# A minibinder against an Alcaligenes DNA repair methyltransferase

The surface that the binder covered on methylated-DNA–protein-cysteine methyltransferase from Alcaligenes consisted largely of loops, together with neighboring helices and the C-terminal tail. It offered exposed backbone, hydrophobic patches and scattered charges to a 69-residue minibinder built from two strands and two helices.

Target sequence: MFAYVGLRTACFDTPLGAMRLLVDAQGALLRLDFEEETVHGLTPEQLAGLIPEPALAEPVQTQLDAYFAGKLQQFDLPFSLQGTEFQQQVWQALLTIPYGQTWTYGQMAEHLGRPKAVRAVGQACGLNPISIIVPCHRVQGANGMLTGFSSGLHRKASLLDFERRVHLTGTGDIQASMPAQLDLF

Starting binder sequence: QEPYYFYFVEKDEDGYVIVHRIEAEQLTDEQFRRLFLRMLRNAPGGSEDELELMLEQFLRQYEELRRRQ

A model of the two together, with the target as the first chain:
């Protein structure tokens, strides 16, 4: 629904893959996602209408590098959440989930005063425009199942495993974060 | 071809997240049943809507797994 033509953009590498940012005229993040998801989420005309500005990457990449090194747990970057009122409420609530912890979709729905909106909460989490910084990886089903992550469930699993390791030991290596095989014997 | 994984989360005694993965294509029917029962135990207080969503999601993953085999 939002117009992307004339927005400024930059791309940079992370341990989980290349990411692309879009900013508004004031320089606030409108979108941060893995490059593959950005390409699939925009028409060729929208992609062609973006204005490259590589210098925009530095402040975001600096904090993400610190995050992936286990040295930053709270981001301090300007962003603007563009969506329906309900979507914005869900995304704002995500920001309150502590590092290394999760809520269920049901707990999120109760937090919002909408206990019957569990499915809609899950849909809004999947539409999170600002990956990692707005931590939709910190939401799970009541049964613990990881679902609905636009950036791939393997990335969600790695982010959660990494955050726990940093909490427990004060250090972590996102590329070494591999969830343990479950023993069903 | 890359393995198909199920991922799910449990909490340690301090409330922090433990993430598990299961290479789904190697599960026997009995192991699949045990996984489902474990998921039900992890959601003892879920609302009817949450449990129905959980069942839908699990069956969809199971159907996708069967199509790959």
């Amino acid at each position: 629904m939002f117009a992307y033509v004339g927005l400024r953009t930059a791309c940079f590498d992370t341990p989980l893959g290349a990411m692309r940012l879009l900013v508004d005229a004031q320089g606030a993040l409108l979108r941060l996602d893995f490059e593959e998801e950005t390409v699939h989420g925009l028409t060729p005309e929208q992609l062609a209408g973006l204005i490259p500005e590589p210098a925009l990457a530095e402040p975001v990449q600096t904090q993400l590098d610190a995050y992936f090194a286990g040295k930053l747990q709270q981001f301090d970057l300007p962003f603007s959440l563009q969506g329906t009122e309900f979507q914005q409420q869900v995304w704002q609530a995500l920001l309150t989930i502590p590092y290394g912890q999760t809520w269920t979709y049901g707990q999120m729905a109760e937090h919002l005063g909408r206990p019957k909106a569990v499915r809609a909460v899950g849909q809004a989490c999947g539409l999170n425009p600002i990956s990692i910084i707005v931590p939709c990886h910190r939401v799970q089903g009541a049964n613990g199942m990881l679902t609905g992550f636009s950036s791939g469930l393997h990335r969600k699993a790695s982010l959660l495993d990494f955050e726990r390791r940093v909490h427990l030991t004060g250090t972590g290596d996102i590329q070494a974060s591999m969830p343990a095989q479950l023993d069903l014997f | 071809q890359e393995p198909y994984y199920f991922y799910f989360v449990e909490k340690d005694e301090d409330g922090y997240v433990i993430v598990h993965r299961i290479e789904a294509e190697q599960l026997t029917d009995e192991q699949f049943r045990r996984l489902f029962l474990r998921m039900l135990r992890n959601a003892p207080g879920g609302s009817e809507d949450e449990l129905e969503l959980m069942l839908e999601q699990f069956l969809r993953q199971y159907e996708e797994l069967r199509r790959r085999q």

All structures here were modeled, so every effect on binding is a prediction, not a measurement. Each variant carried one or two swaps in the binder and was compared with the parent sequence, the leading design at that point.

## 1. Val9→Gln and Tyr16→Thr

With Val9→Gln and Tyr16→Thr, the binder was predicted to bind far worse. On the first strand, Val9 had rested against target Gln140 and Leu146 and shared a backbone hydrogen bond with Gly144. On the second, Tyr16 had covered target Gly100, Gln101 and His167. The variant could not be placed reliably and was dropped. Either polarity beside a leucine or the loss of a broad ring may have hurt.

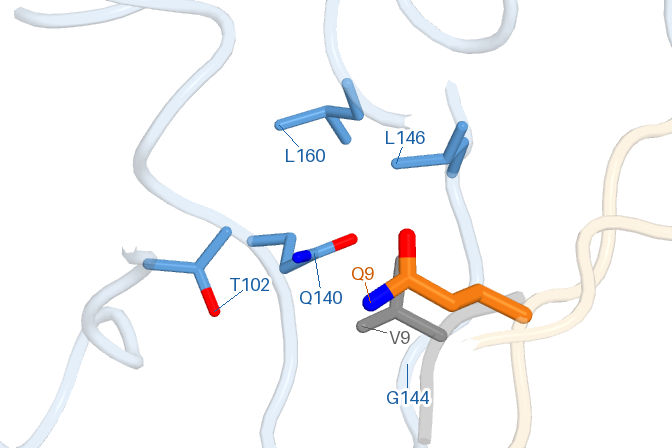
Val9→Gln near target Gln140, Gly144 and Leu146, with the old side chain gray, the new one orange and target residues blue. In every panel, a dashed line is a polar contact in that particular model; the text follows the consensus of the predictions, so the two can differ.

## 2. Leu27→Lys and Glu56→Asp

The variant combining Leu27→Lys and Glu56→Asp underperformed in silico and was set aside. Leu27, in a binder loop, had only grazed target Leu184, whereas Glu56 on the second helix had formed a salt bridge with target Arg119. Aspartate keeps the charge but has less reach, a possible cause, although no dependable complex emerged and neither swap was tested alone.

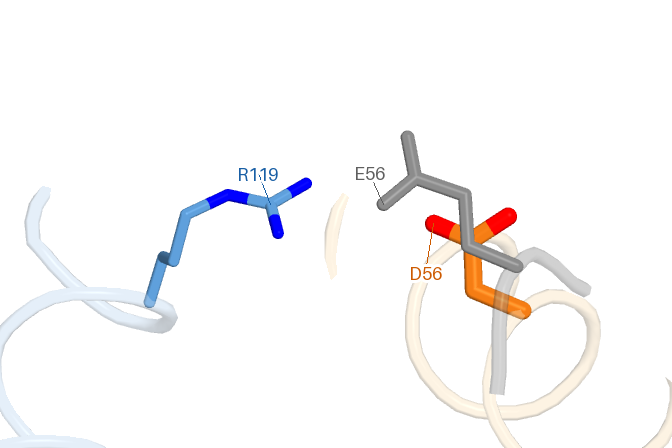
Glu56→Asp beside target Arg119, with the variant overlaid on the parent's pose.

## 3. Gln31→Arg

Gln31→Arg gave a variant predicted to bind worse, so the parent sequence stayed. Gln31, on the first helix, had lightly brushed target Leu184 and Phe185. Arginine's placement was uncertain, and such faint contacts explain little, though a long, charged side chain may fit poorly beside these hydrophobic residues.

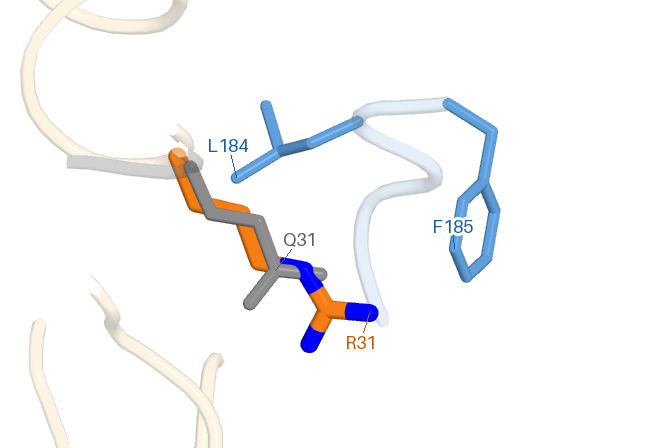
Gln31→Arg near target Leu184 and Phe185, overlaid on the parent's pose.

## 4. Gln57→Lys

The Gln57→Lys variant underperformed heavily in silico and was discarded. From the second helix, Gln57 had both leaned on target Thr147 and hydrogen-bonded to it. With lysine, the binder found no convincing position. An amide can donate and accept hydrogen bonds, while charged lysine only donates and is costly to bury, which may explain the difference.

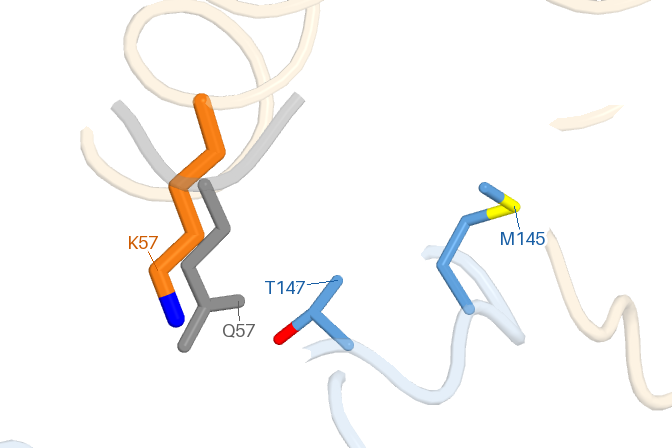
Gln57→Lys beside target Met145 and Thr147.

## 5. Arg38→Ile and Leu55→Arg

Carrying Arg38→Ile and Leu55→Arg, this variant outperformed the parent sequence in silico and replaced it. Arg38, on the first helix, had lain against target Leu182, but isoleucine made no lasting contact. Position 55, on the second helix, engaged the target neither before nor after.

Elsewhere, binder Phe8 traded target Leu182 for Met145, Val9 settled against target Gly144, and Tyr16 reached target Arg164, which lost its hydrogen bond to binder Val17. The benefit may have been indirect and could not be assigned to either swap.

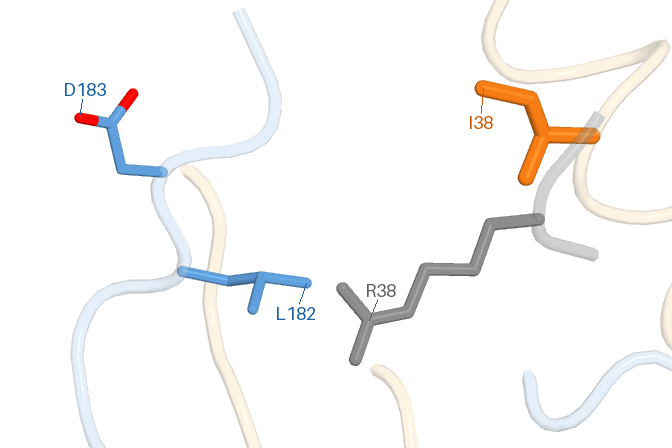
Arg38→Ile near target Leu182 and Asp183.

## 6. His20→Tyr and Leu59→Glu

His20→Tyr with Leu59→Glu left predicted binding essentially unchanged. On the second strand, the larger ring kept histidine's contact with target Leu182 and added Ala180. Position 59, on the second helix, remained outside the interface. Binder Arg21 gained a hydrogen bond to target Gln181, while Tyr16 lost touch with target Arg164. The added contacts brought no net advantage, and neither swap was kept.

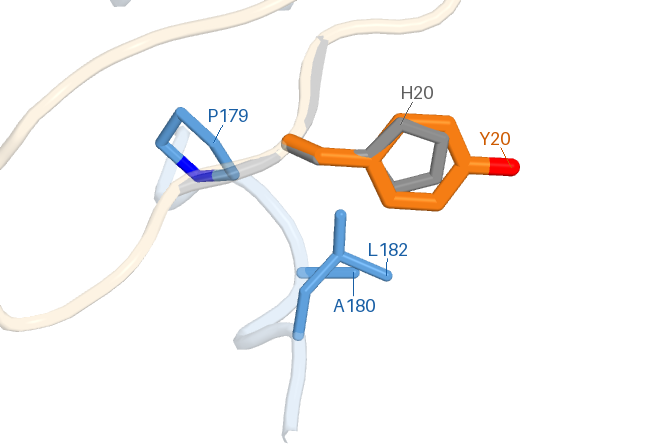
His20→Tyr beside target Pro179, Ala180 and Leu182.

## 7. Arg21→Gly and Leu35→Ile

After Arg21→Gly and Leu35→Ile, the binder was predicted to bind much worse. Arg21, on the second strand, had held target Pro179 and paired its backbone with Ala180 and Leu182. Leu35, on the first helix, had met target Phe185. Glycine may have loosened the strand, or β-branched isoleucine disturbed the helix, but there was no trustworthy complex to examine. The parent sequence stood.

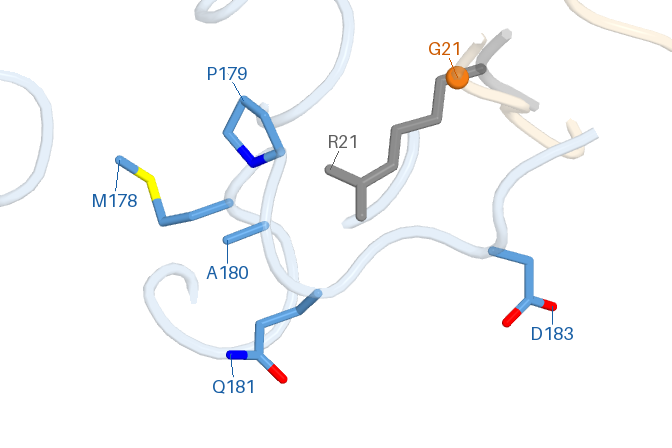
Arg21→Gly near target Met178, Pro179, Ala180 and Gln181.

## 8. Ile38→Arg and Pro44→Val

Ile38→Arg and Pro44→Val produced a variant predicted to bind better, and both were carried forward. Unlike isoleucine, the restored arginine skimmed target Leu182, Asp183 and Leu184. Loop position 44 had no persistent partner as proline or valine. Binder Phe8 gained contact with target Gly144 and Leu182, and Val17 recovered its bond to target Arg164, while some other contacts lapsed.

Since arginine had both left and returned in improved variants, its own contribution remained unclear. Valine may have altered the loop, but the contacts did not settle the cause.

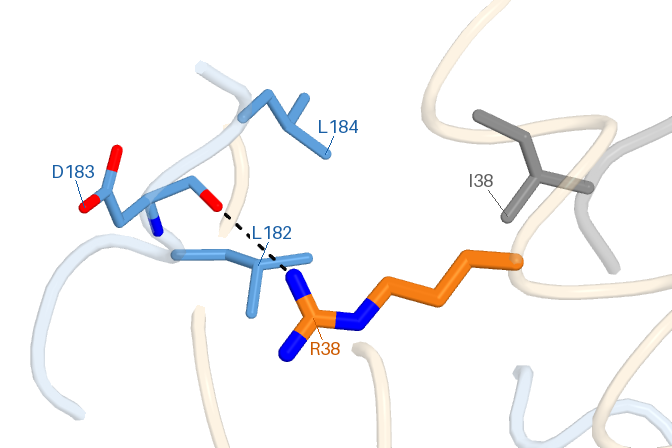
Ile38→Arg near target Leu182, Asp183 and Leu184.

## 9. Tyr7→His and Gln31→Glu

Pairing Tyr7→His with Gln31→Glu made the design underperform sharply in silico. Tyr7, on the first strand, had bonded to the backbone of target Leu146 and nestled among Leu146, Leu153, His154, Ala157 and Met178. Binder Gln31 had adjoined target Leu184. The variant lacked a well-defined binding mode and was rejected. A smaller, more polar ring may have filled the pocket poorly, and a charge at position 31 may again have been unwelcome.

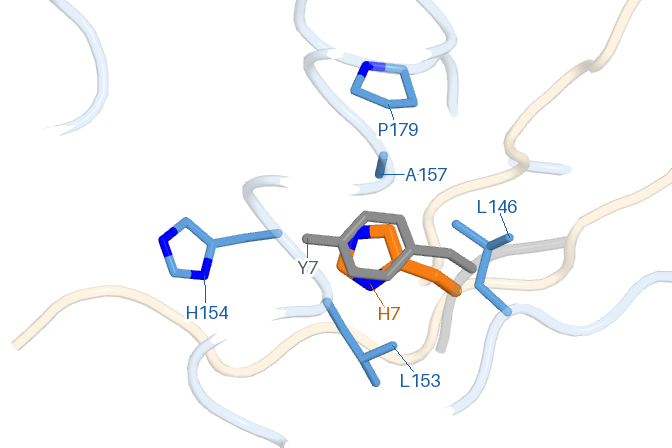
Tyr7→His among target Leu146, Leu153, His154, Ala157 and Pro179, overlaid on the parent's pose.

## 10. Val17→Pro

The Val17→Pro variant outperformed in silico and became the parent sequence. On the second strand, valine had contacted target Gln101, Thr102 and Leu160, with its backbone hydrogen-bonded to Gly100 and Arg164. Proline, which has no backbone NH, sat against target Gly100, Gln101 and Thr102 without those bonds.

Meanwhile, binder Lys11 gained a hydrogen bond to target Thr102, and Tyr16 returned to target Arg164. The rigid ring may have held this region in a shape that suited its neighbors.

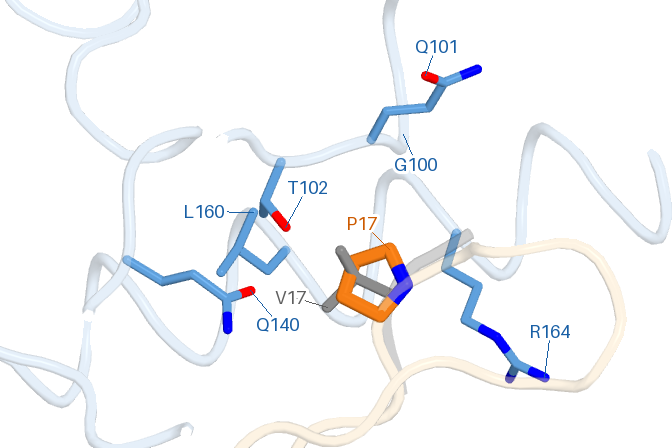
Val17→Pro near target Gly100, Gln101, Thr102, Leu160 and Arg164.

## 11. Gln31→Arg and Phe58→Leu

A variant bearing Gln31→Arg and Phe58→Leu was predicted to bind far worse and went no further. Gln31 had touched target Phe185, and Phe58, on the second helix, had pressed against target Met145. The new contacts could not be established. Arginine at position 31 had already been unfavorable alone, making it a likely contributor.

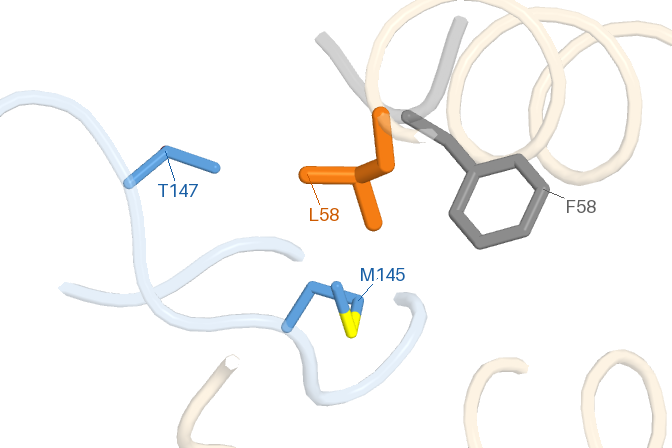
Phe58→Leu near target Met145 and Thr147, overlaid on the parent's pose.

## 12. Glu50→Leu

With Glu50→Leu alone, the binder underperformed by a wide margin in silico. From the second helix, glutamate had hydrogen-bonded to target Thr104 and the backbone of Gly106 while lying against Val118 and Ala142. Leucine kept none of this, and binder Leu53 also lost target Arg119. The carboxylate probably anchored this part of the helix as a hydrocarbon could not. Glutamate was retained.

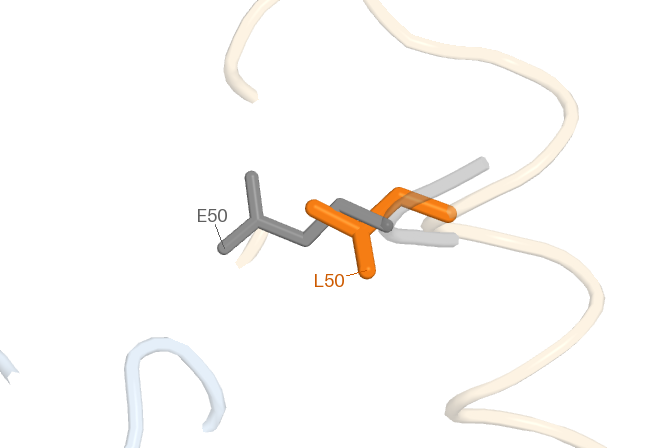
Glu50→Leu, with the old binder overlaid on the new pose and no target residue near enough to draw.

## 13. Tyr7→Phe and Val9→Ile

Tyr7→Phe and Val9→Ile yielded a design predicted to bind much worse, and neither was adopted. Both first-strand positions kept their backbone hydrogen bonds. Phe7 lost target Leu153, while Ile9 added packing against target Gly144. Farther away, some contacts formed, but binder Arg21, Ala43 and Gln57 lost packing with target Met178, Asn143 and Thr147, respectively. Removing a hydroxyl or adding a carbon may have shifted a tight fit, though these modest changes hardly explain so large a decline.

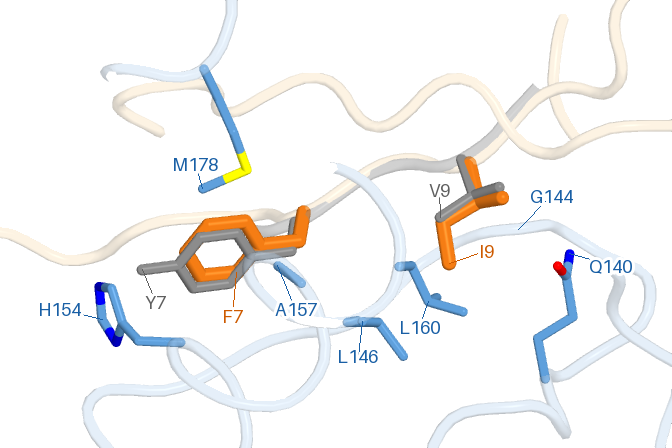
Tyr7→Phe and Val9→Ile among target Gln140, Gly144, Leu146, His154 and Ala157.

## 14. Gly46→Ala and Phe58→Leu

The combination of Gly46→Ala and Phe58→Leu outperformed the parent sequence in silico and took its place. Ala46 just reached target Ala142 from a loop where glycine had lacked a regular partner. Leu58 preserved the contact with target Met145. Binder Phe8 and His20 shifted from target Leu184 to Leu182, and Val19 gained target Pro179.

Alanine may have steadied the loop, but neither swap was isolated. Leucine's acceptance here further implicated binder Arg31 in variant 11.

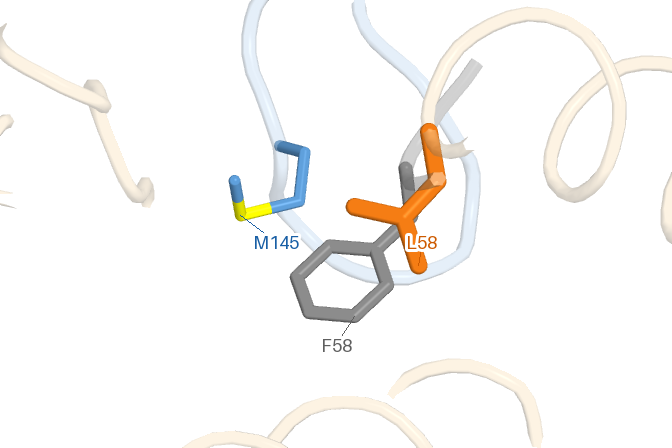
Phe58→Leu beside target Met145.

## 15. Glu23→Gly and Leu35→Glu

Glu23→Gly with Leu35→Glu underperformed severely in silico, leaving the parent sequence in place. Glu23, on the second strand, had made only glancing contact with target Gln181, while Leu35 had rested on target Leu184. No reliable arrangement was found for the variant. Charge at a hydrophobic contact and a more flexible strand were both plausible causes.

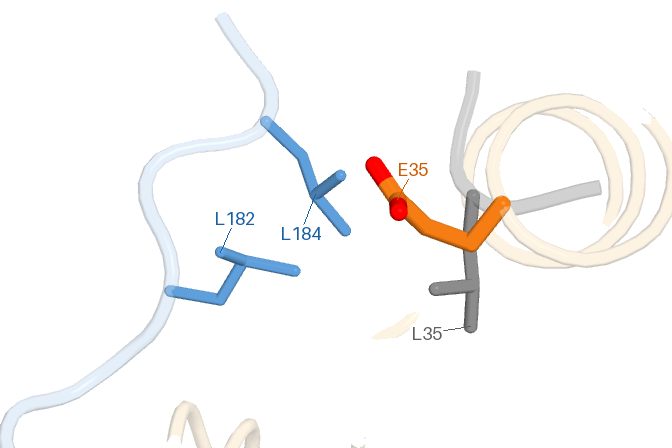
Leu35→Glu near target Leu182 and Leu184, overlaid on the parent's pose.

## What the target wants from a binder

Variant 14 was the best overall and was predicted to bind far better than the start, with a confidently modeled interface. It retained Val17→Pro, Pro44→Val, Gly46→Ala, Leu55→Arg and Phe58→Leu.

Final binder sequence: QEPYYFYFVEKDEDGYPIVHRIEAEQLTDEQFRRLFLRMLRNAVGASEDELELMREQLLRQYEELRRRQ

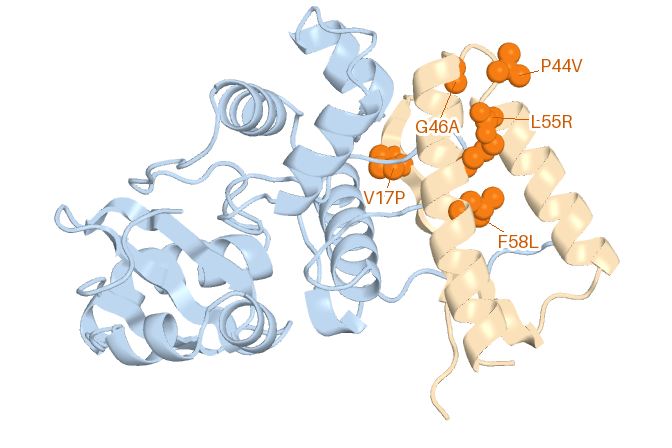
The final complex, with the target pale blue, the binder pale orange and side chains that differ from the start as orange spheres.

The predictions favor strands that pair with exposed target backbone: binder Tyr7 with target Leu146, Val9 with Gly144, and Arg21 with Ala180 and Leu182. They also favor proline at binder position 17, against the target's Gly100–Thr102 loop.

On the helices, the preferred polar contacts join binder Glu50 to target Thr104 and Gly106, Gln57 to Thr147 and, less certainly, Glu56 to Arg119. Hydrophobic side chains suit position 35, facing the target's tail, and position 58, facing its Met145.

Single swaps argue against arginine at binder position 31, leucine at 50 and lysine at 57. Paired swaps warn more tentatively against glycine in the second strand, charge or β-branching at 35, and even conservative changes at 7 and 9, where the predictions favor keeping tyrosine and a compact valine.